The target was the growth inhibitor PemK from Bacteroidota, or possibly one domain of it, a member of a family known as toxins of bacterial toxin-antitoxin systems. The site combined a strand surface of hydrophobic and basic side chains with neighbouring loops.

Target sequence: MRGKIVLVPFPFEDFSTRKVRPALCLSEPIGKFEHVIVAFISSKISDQLEETELELNPMDNLWQKTGLITKSILKLHKMVALPKNLILRELGMFPQDKKHELDHKIKEIFGLK

The starting binder was an antibody Fv: VH: EVQLQQSGPELVQPGASVKISCKTSGYTFTDNIMHWVKQSHGKSLEWIGGIEPSNGETSYKQSFKDKATLTVDKSSSTAYMELNSLTSEDSAVYYCATERWDYWGQGTLVTVSA VL: DILLTQSPAILSVSPGERVSFSCRASQSVDYDFHWFQQRINGSPRLLIEYIPFRKSGIPSRFSGSGSGTDFTLTINSVESEDIADYYCQQTNGLPLTFGSGTKLEIK

Modelled complex:
Amino acid sequence: MRGKIVLVPFPFEDFSTRKVRPALCLSEPIGKFEHVIVAFISSKISDQLEETELELNPMDNLWQKTGLITKSILKLHKMVALPKNLILRELGMFPQDKKHELDHKIKEIFGLK
Amino acid sequence: EVQLQQSGPELVQPGASVKISCKTSGYTFTDNIMHWVKQSHGKSLEWIGGIEPSNGETSYKQSFKDKATLTVDKSSSTAYMELNSLTSEDSAVYYCATERWDYWGQGTLVTVSA
Amino acid sequence: DILLTQSPAILSVSPGERVSFSCRASQSVDYDFHWFQQRINGSPRLLIEYIPFRKSGIPSRFSGSGSGTDFTLTINSVESEDIADYYCQQTNGLPLTFGSGTKLEIK
């Protein structure tokens, strides 16, 4: 699961609207209930990226591996744990050439060395 | 196999009411929102509303709030839509559909005669 | 309400040709966009669920593309069984809405 970009339900919305959003899996399934920690990916582009955000751009070398349809922002400060069975489908993989940047930002968020 | 079997065609007079049924099988009825859709002859599809069978909660398009009433019978895995105060503008085919839109009933033709 | 505008109203193509259906949303609908086929006397059939994903069992000649407000359904090589009306749908906001449809005819 870790490193997969997946499509998940947007939690706790109106029951008659089934919105979905992409998310990055940050963990393997955890415990008997198989929760996966994910960070949401947004297509809403802002003028400035927060330190907890990472851009995924169609011009990136490994863009095709992500399965994303448009320029997007990974929001590492928007993490949740959700049951694996709520994942609707797998879109692709987080681009490996950005892994160092991802790891650095996660360490910063949690104050790890 | 998932199946949604709707009740048969209705020919009704203006001002009457009709109750359309959608009997389901092949999936867990209580886990799936049921949608209802109107299709007037030669026109597009129009979402009427949806119902959560587990608790009976409903959501309606505003224009149908006073026209349609959605209910369920969990024991028979059947969804219902009642249309009241019928006019010629209500003449259409009405569909039930599952939460993810992957299964639809065969449609129920309602004709409101002048 | 989110308006979905489909164009053209009618497409007429020869068997084996590539055809594309256009649908424009009045505001961004993100991934919450779907395509349906409706054959004469039939119920709608889901082709593309949450753009661009093709539903299981749908022939590979069908594909969905686009993002934001501009979406396309493509049939790579039209077959006679593809004669139908095609509808787009959004589920990003209430009320849920459908496009007015595009009729596909085979010459």
């Amino acid at each position: 699961m870790r490193g997969k970009i997946v499509l998940v339900p947007f939690p706790f919305e109106d029951f008659s609207t089934r919105k979905v959003r992409p998310a990055l899996c940050l963990s393997e399934p955890i415990g008997k209930f198989e929760h996966v920690i994910v960070a949401f990916i947004s297509s809403k582009i802002s003028d400035q990226l927060e330190e907890t955000e990472l851009e995924l751009n169609p011009m990136d070398n490994l863009w095709q591996k992500t399965g994303l349809i448009t320029k997007s922002i990974l929001k590492l400060h928007k993490m949740v744990a959700l049951p694996k069975n709520l994942i609707l489908r797998e879109l692709g993989m987080f681009p490996q050439d950005k892994k160092h940047e991802l790891d650095h930002k996660i360490k910063e968020i949690f104050g790890l060395k | 196999e998932v199946q949604l079997q709707q009740s048969g065609p209705e020919l009704v007079q203006p001002g009457a009411s009709v109750k359309i049924s959608c009997k389901t099988s092949g999936y867990t009825f209580t886990d799936n929102i049921m949608h209802w859709v109107k299709q007037s002859h030669g026109k597009s599809l129009e979402w009427i509303g949806g119902i959560e069978p587990s608790n009976g909660e409903t959501s309606y398009k505003q224009s149908f709030k006073d026209k349609a009433t959605l209910t369920v019978d969990k024991s028979s895995s059947t969804a219902y839509m009642e249309l009241n105060s019928l006019t010629s503008e209500d003449s259409a085919v009405y569909y039930c559909a599952t939460e993810r839109w992957d299964y639809w009933g065969q449609g129920t033709l309602v004709t409101v005669s002048a | 309400d989110i308006l979905l505008t489909q164009s053209p109203a009618i497409l007429s193509v020869s068997p084996g040709e590539r055809v594309s259906f256009s649908c424009r949303a009045s505001q961004s609908v993100d991934y919450d966009f779907h395509w349906f086929q409706q054959r004469i006397n039939g119920s709608p059939r889901l082709l593309i669920e949450y753009i661009p994903f093709r539903k299981s069992g749908i022939p590979s000649r069908f594909s969905g593309s686009g993002s934001g407000t501009d979406f396309t359904l493509t049939i790579n090589s039209v077959e006679s069984e593809d004669i139908a009306d095609y509808y787009c749908q959004q589920t990003n906001g209430l009320p849920l809405t459908f496009g007015s449809g595009t009729k596909l005819e085979i010459k």

Heavy-chain residues are prefixed H: and light-chain residues L:, while target residues have no prefix. Numbering runs sequentially along each chain rather than following an antibody scheme. All structures and binding effects here were computed, not measured.

At the start, the heavy chain gathered around F15 and S16, and H:E99 paired with R18. The light chain lay across L7, V20, P22, I69 and L88, and formed salt bridges with R21 and R89. Each design was built on and compared with the reference, the best design up to that point, beginning with this Fv.

Predicted binding after L:N92L, in CDR-L3, was weaker, and the substitution was dropped. The asparagine had hydrogen-bonded to K19 through its backbone. The leucine design could not be placed on the target with confidence, so there were no reliable contacts to explain the loss.

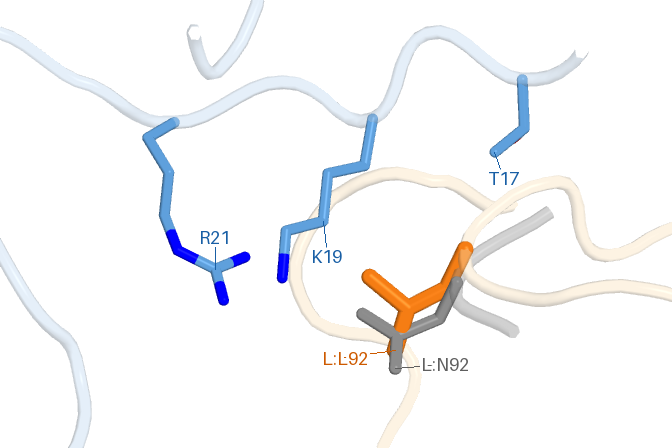
L:N92L beside T17, K19 and R21, with the old side chain in gray, the new one in orange and target residues in blue. In every panel, a dashed line is a polar contact in that particular model; the discussion ignores those that don't recur across predictions.

In the L:T91W variant, also in CDR-L3, the modelled interaction was greatly strengthened. Threonine had only grazed T17, R18 and K19, whereas tryptophan packed against F15, probably because its large ring could reach the phenyl group. Elsewhere, L:Y31 gained packing on L91, and H:E52 traded its F15 contact for a salt bridge with R18. This design became the reference.

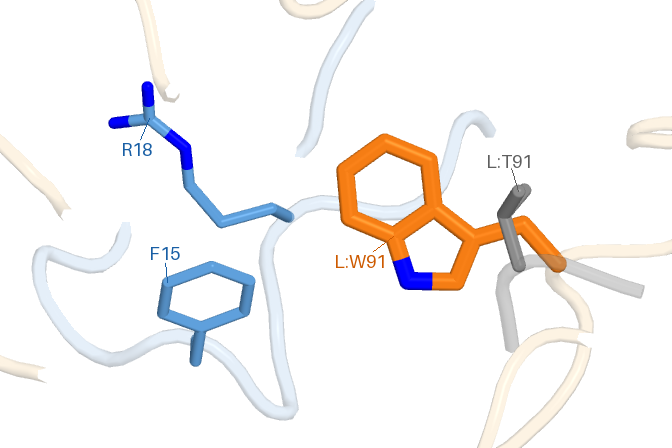
L:T91W with target residues F15 and R18.

With L:N92S introduced, predicted affinity held steady, so the reference stood. The asparagine now only brushed K19, and serine restored the backbone hydrogen bond without evident benefit. Set beside the leucine result, this suggested that a small polar side chain suited the position.

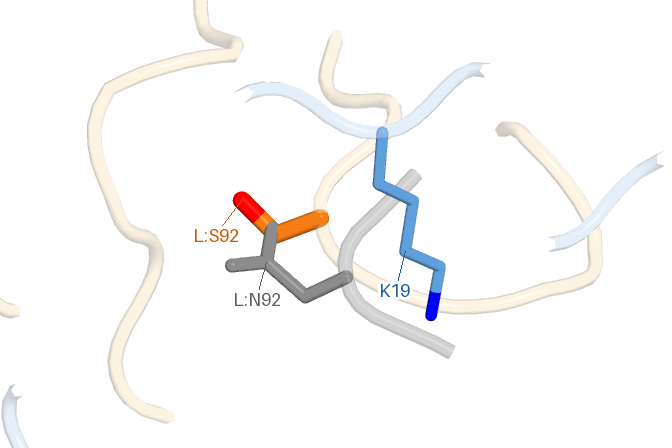
L:N92S with target residue K19.

Binding after L:L94T, in CDR-L3, was predicted to be stronger. Leucine had packed on F15, while the smaller threonine just grazed S16, so local contacts did not explain the gain. A wider adjustment may have: H:R100 settled against L88, and R18 left H:I33, H:E52 and H:E99 to pair with L:D32. The threonine was carried forward.

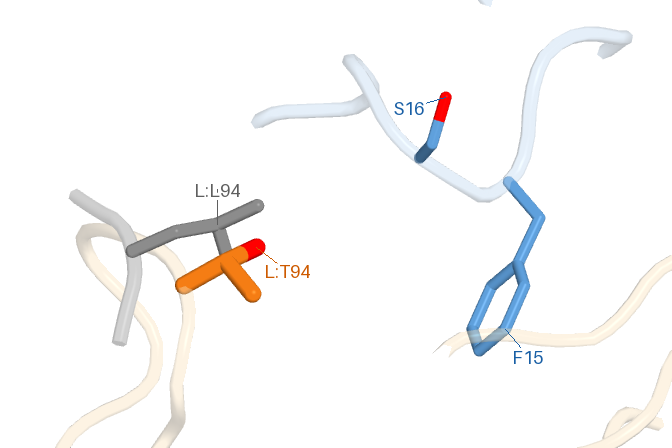
L:L94T with target residues F15 and S16.

In the H:T58L variant, in CDR-H2, the computed interaction was preserved. Both side chains lay at the fringe of F15, leaving the extra hydrophobic bulk little to bury. Neighbouring H:E57 gained a hydrogen bond to the F15 backbone, but the reference was not displaced.

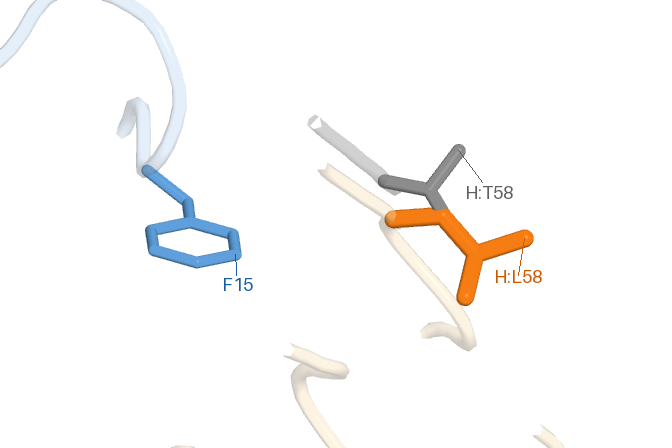
H:T58L with target residue F15.

With H:R100L introduced in CDR-H3, predicted affinity fell, and the arginine stayed. Despite lying near the like-charged R89, it had packed on L88 and hydrogen-bonded to that residue's backbone. Leucine kept the packing but could not make the bond, and the backbone link from L:R54 to R89 also disappeared. A long, polar side chain seemed to suit this spot better.

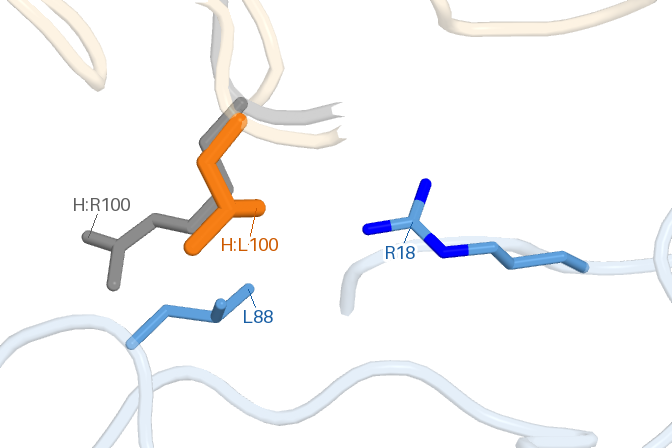
H:R100L with target residues R18 and L88.

Modelled binding after H:S59V, in CDR-H2, was about the same. Serine had packed on F15, and valine touched both F15 and S16. The broader contact brought no clear advantage and was not adopted.

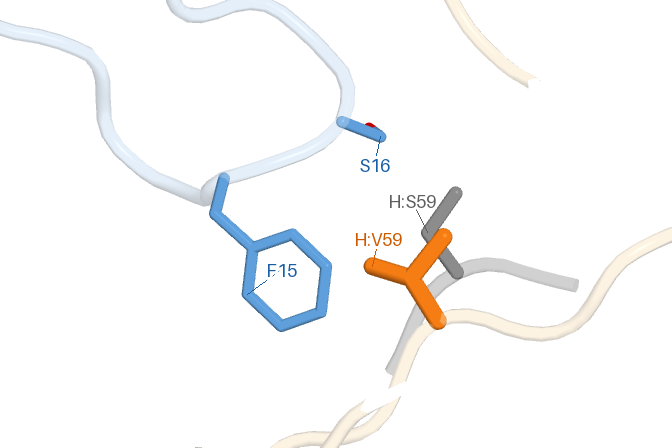
H:S59V with target residues F15 and S16.

In the variant combining H:T58I and H:R100K, the predicted interaction was preserved, and neither substitution was kept. Isoleucine, like threonine, only skimmed F15. Lysine lost the arginine's hydrogen bond and most of its contact with L88, so that bond alone was unlikely to explain the leucine result. Length or positive charge may have mattered more, although the paired change left this uncertain.

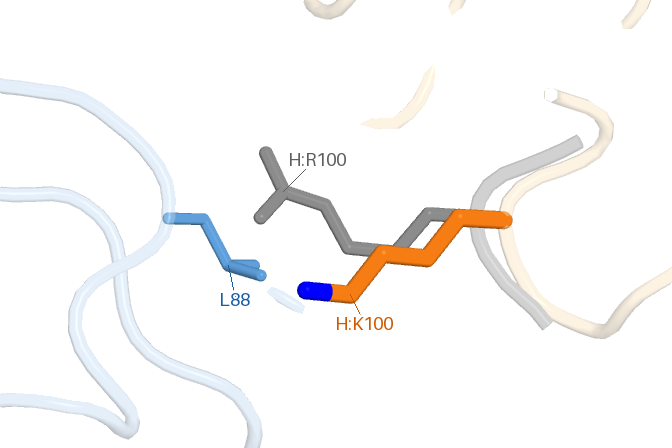
H:R100K with target residue L88.

With L:E49I introduced in the framework just before CDR-L2, predicted affinity fell sharply, and the design was discarded. Glutamate had packed against R89 and formed a salt bridge with it. Isoleucine hardly reached the arginine, and the L:R54 backbone bond to R89 was lost too. Removing the acidic partner of this basic residue was the likely cost.

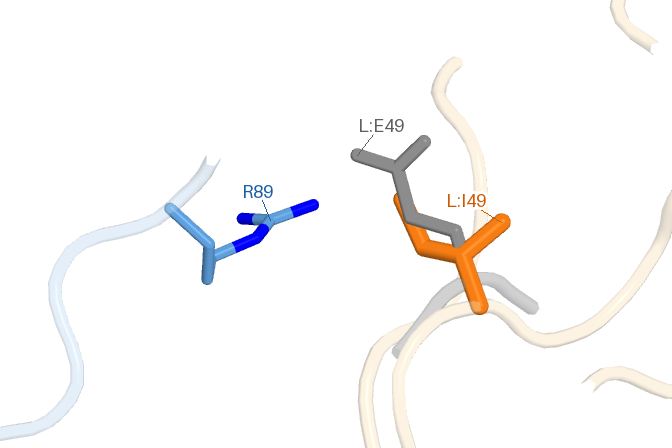
L:E49I with target residue R89.

Computed binding after L:Y50M, in CDR-L2, was much weaker, so tyrosine was retained. Its ring had rested on L7, V20 and L88. Methionine touched all of these and R89 as well, but L:E49 lost its packing on R89 and L:I51 its packing on I69. A flexible chain presumably filled the hydrophobic patch less well than a flat, rigid ring.

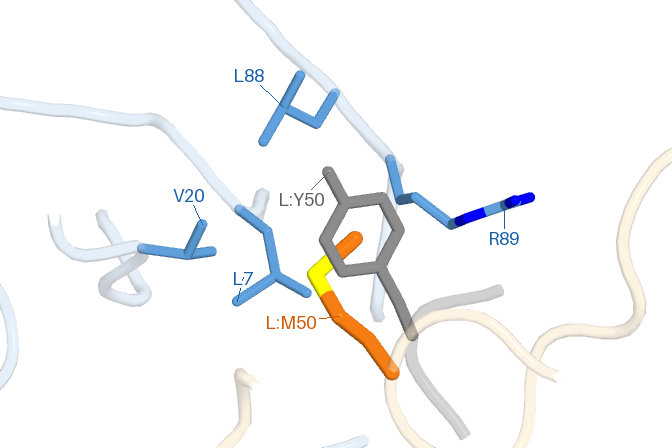
L:Y50M with target residues L7, V20, L88 and R89.

In the L:W91T variant, a return to the starting residue, the modelled interaction was greatly weakened. Tryptophan had packed on both F15 and R18. Threonine kept contact with R18 and hydrogen-bonded to its backbone, but lost F15. The polar contacts apparently could not replace the aromatic packing, and tryptophan stayed.

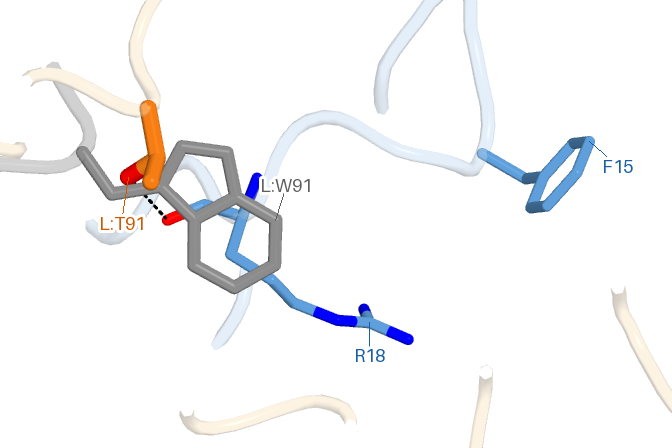
L:W91T with target residues F15 and R18.

With H:E52Q in CDR-H2 and L:D32N in CDR-L1 introduced together, predicted affinity fell, and the reference stood. H:E52 had made no stable contact, and glutamine only brushed F15 and R18. L:D32 had paired with R18 and packed on V20, whereas asparagine packed on K19 and bonded to the V20 backbone. R18 turned to H:E99, and L:W91 lost its packing on F15. That loss may have mattered, but neither substitution could be blamed alone.

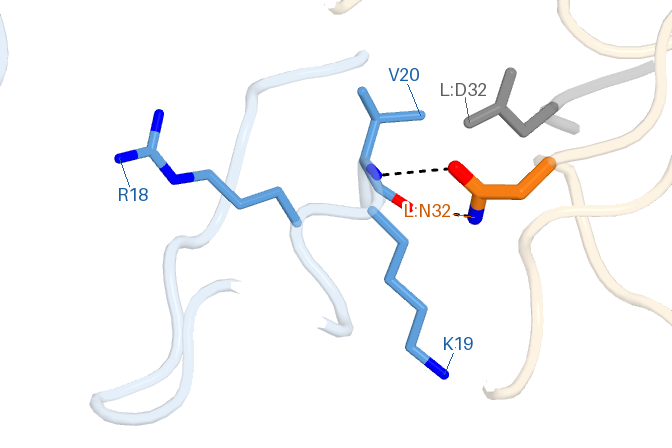
L:D32N with target residues R18, K19 and V20.

Binding after L:Y50N was predicted to be much weaker, and tyrosine again stayed. Asparagine touched L7 and both packed against and hydrogen-bonded to R89, but it gave up V20 and L88. As with methionine, the result suggested that this patch needed the broad face of a ring.

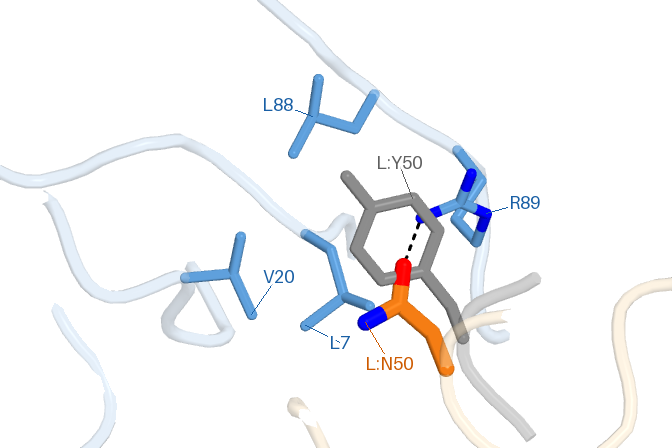
L:Y50N with target residues L7, V20, L88 and R89.

In the L:P52R variant, in CDR-L2, the computed interaction was strengthened. Proline had made no lasting contact in the reference, while arginine reached the backbone of L91 and hydrogen-bonded to it, a plausible source of the gain. Meanwhile L:D32 lost its contacts with V20 and R18, and the latter paired with H:E99. This design became the reference.

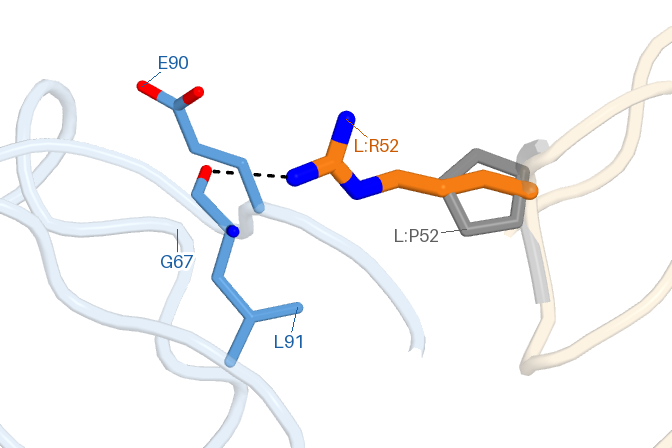
L:P52R with target residues G67, E90 and L91.

With H:E52Q and the CDR-L2 substitution L:K55L introduced, predicted affinity rose, and both were carried forward. Glutamine, like the glutamate before it, only skimmed F15, but nearby H:E57 gained hydrogen bonds to S16 and to the backbone of F15 and S16. Leucine barely reached R89, yet it removed a positive charge that had sat close to that arginine. Either effect could have helped, and this design did not separate them.

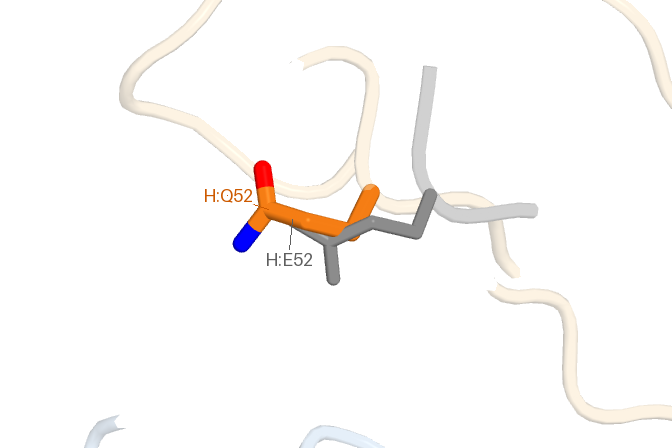
H:E52Q, with no target residue close enough to be drawn.

Modelled binding after H:I51R, in CDR-H2, was about the same, so isoleucine remained. Both residues made only glancing contact with F15, and the added charge found no partner on the target.

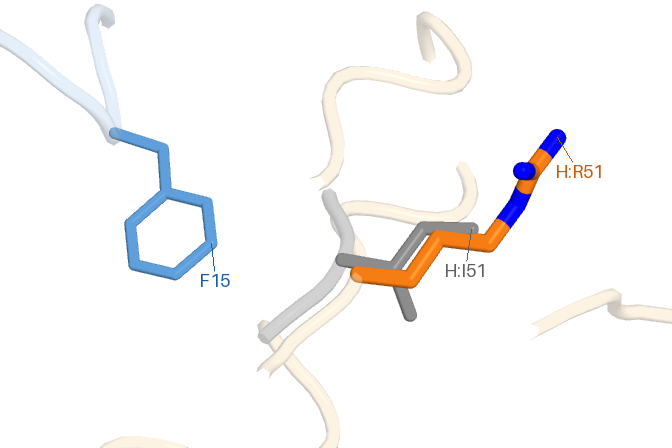
H:I51R with target residue F15.

In the variant carrying L:Y50L and L:R52H, the predicted interaction was weakened, and both were set aside. Leucine kept the tyrosine's contacts with L7, V20 and L88 and added R89. Arginine had been bonding to the backbone of both G67 and L91, whereas the shorter histidine just grazed L91. L:R54 also lost its bond to R89. The missing ring and the shorter reach may both have contributed.

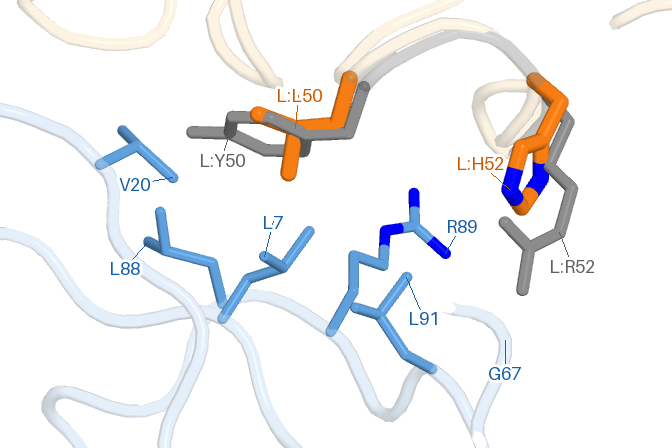
L:Y50L and L:R52H with target residues L7, V20, G67, L88, R89 and L91.

With L:I51P and L:R52S introduced in CDR-L2, computed affinity fell sharply, and the reference was kept. Proline gave up most of the isoleucine's packing on I69, and serine made none of the arginine's hydrogen bonds. Across the interface, H:E57 lost its bonds to F15 and S16, although L:D32 and L:W91 gained contacts. Proline may also have distorted the loop, so the cost could not be assigned to one position.

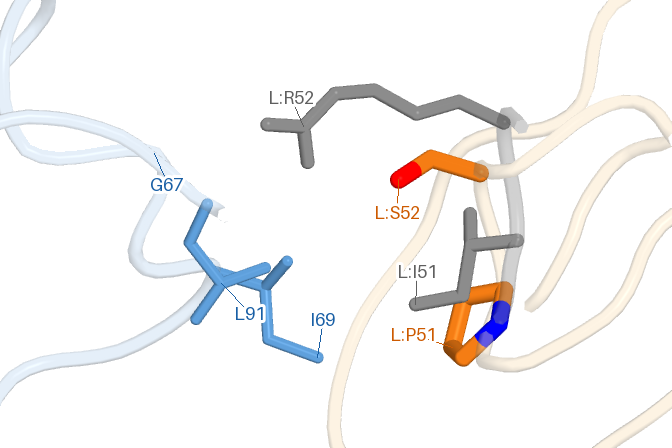
L:I51P and L:R52S with target residues G67, I69 and L91.

The best design overall carried H:E52Q, L:P52R, L:K55L, L:T91W and L:L94T. It was predicted to bind far better than the starting Fv, and its interface was modelled with confidence.

Its sequence was: VH: EVQLQQSGPELVQPGASVKISCKTSGYTFTDNIMHWVKQSHGKSLEWIGGIQPSNGETSYKQSFKDKATLTVDKSSSTAYMELNSLTSEDSAVYYCATERWDYWGQGTLVTVSA VL: DILLTQSPAILSVSPGERVSFSCRASQSVDYDFHWFQQRINGSPRLLIEYIRFRLSGIPSRFSGSGSGTDFTLTINSVESEDIADYYCQQWNGTPLTFGSGTKLEIK

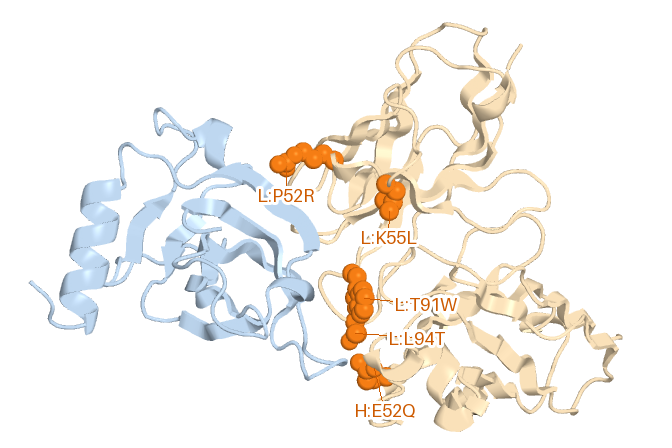
The whole final complex, with the target in pale blue, the binder in pale orange and side chains that differ from the start as orange spheres.

Taken together, the predictions favored aromatic side chains on the target's hydrophobic surfaces: tryptophan at L:91 against F15 and R18, and tyrosine at L:50 over L7, V20 and L88. L:Y31 and L:I51 extended the packing toward I69, though neither was tested alone. At R89, they favored an acidic partner at L:49 and possibly a neutral residue at L:55. They also favored arginine at L:52, long enough to reach the backbone of G67 and L91, a long basic residue at H:100, and small polar residues at L:92 and L:94. The substitutions tried at H:51, H:58 and H:59 made little difference.

The changes to avoid, on these predictions, were removing the ring at L:50 or L:91, replacing the acid at L:49 with a hydrophobe, and placing leucine at L:92 or H:100. Shortening L:52 also fared poorly, though only alongside other substitutions. New hydrogen bonds did not make up for lost aromatic packing.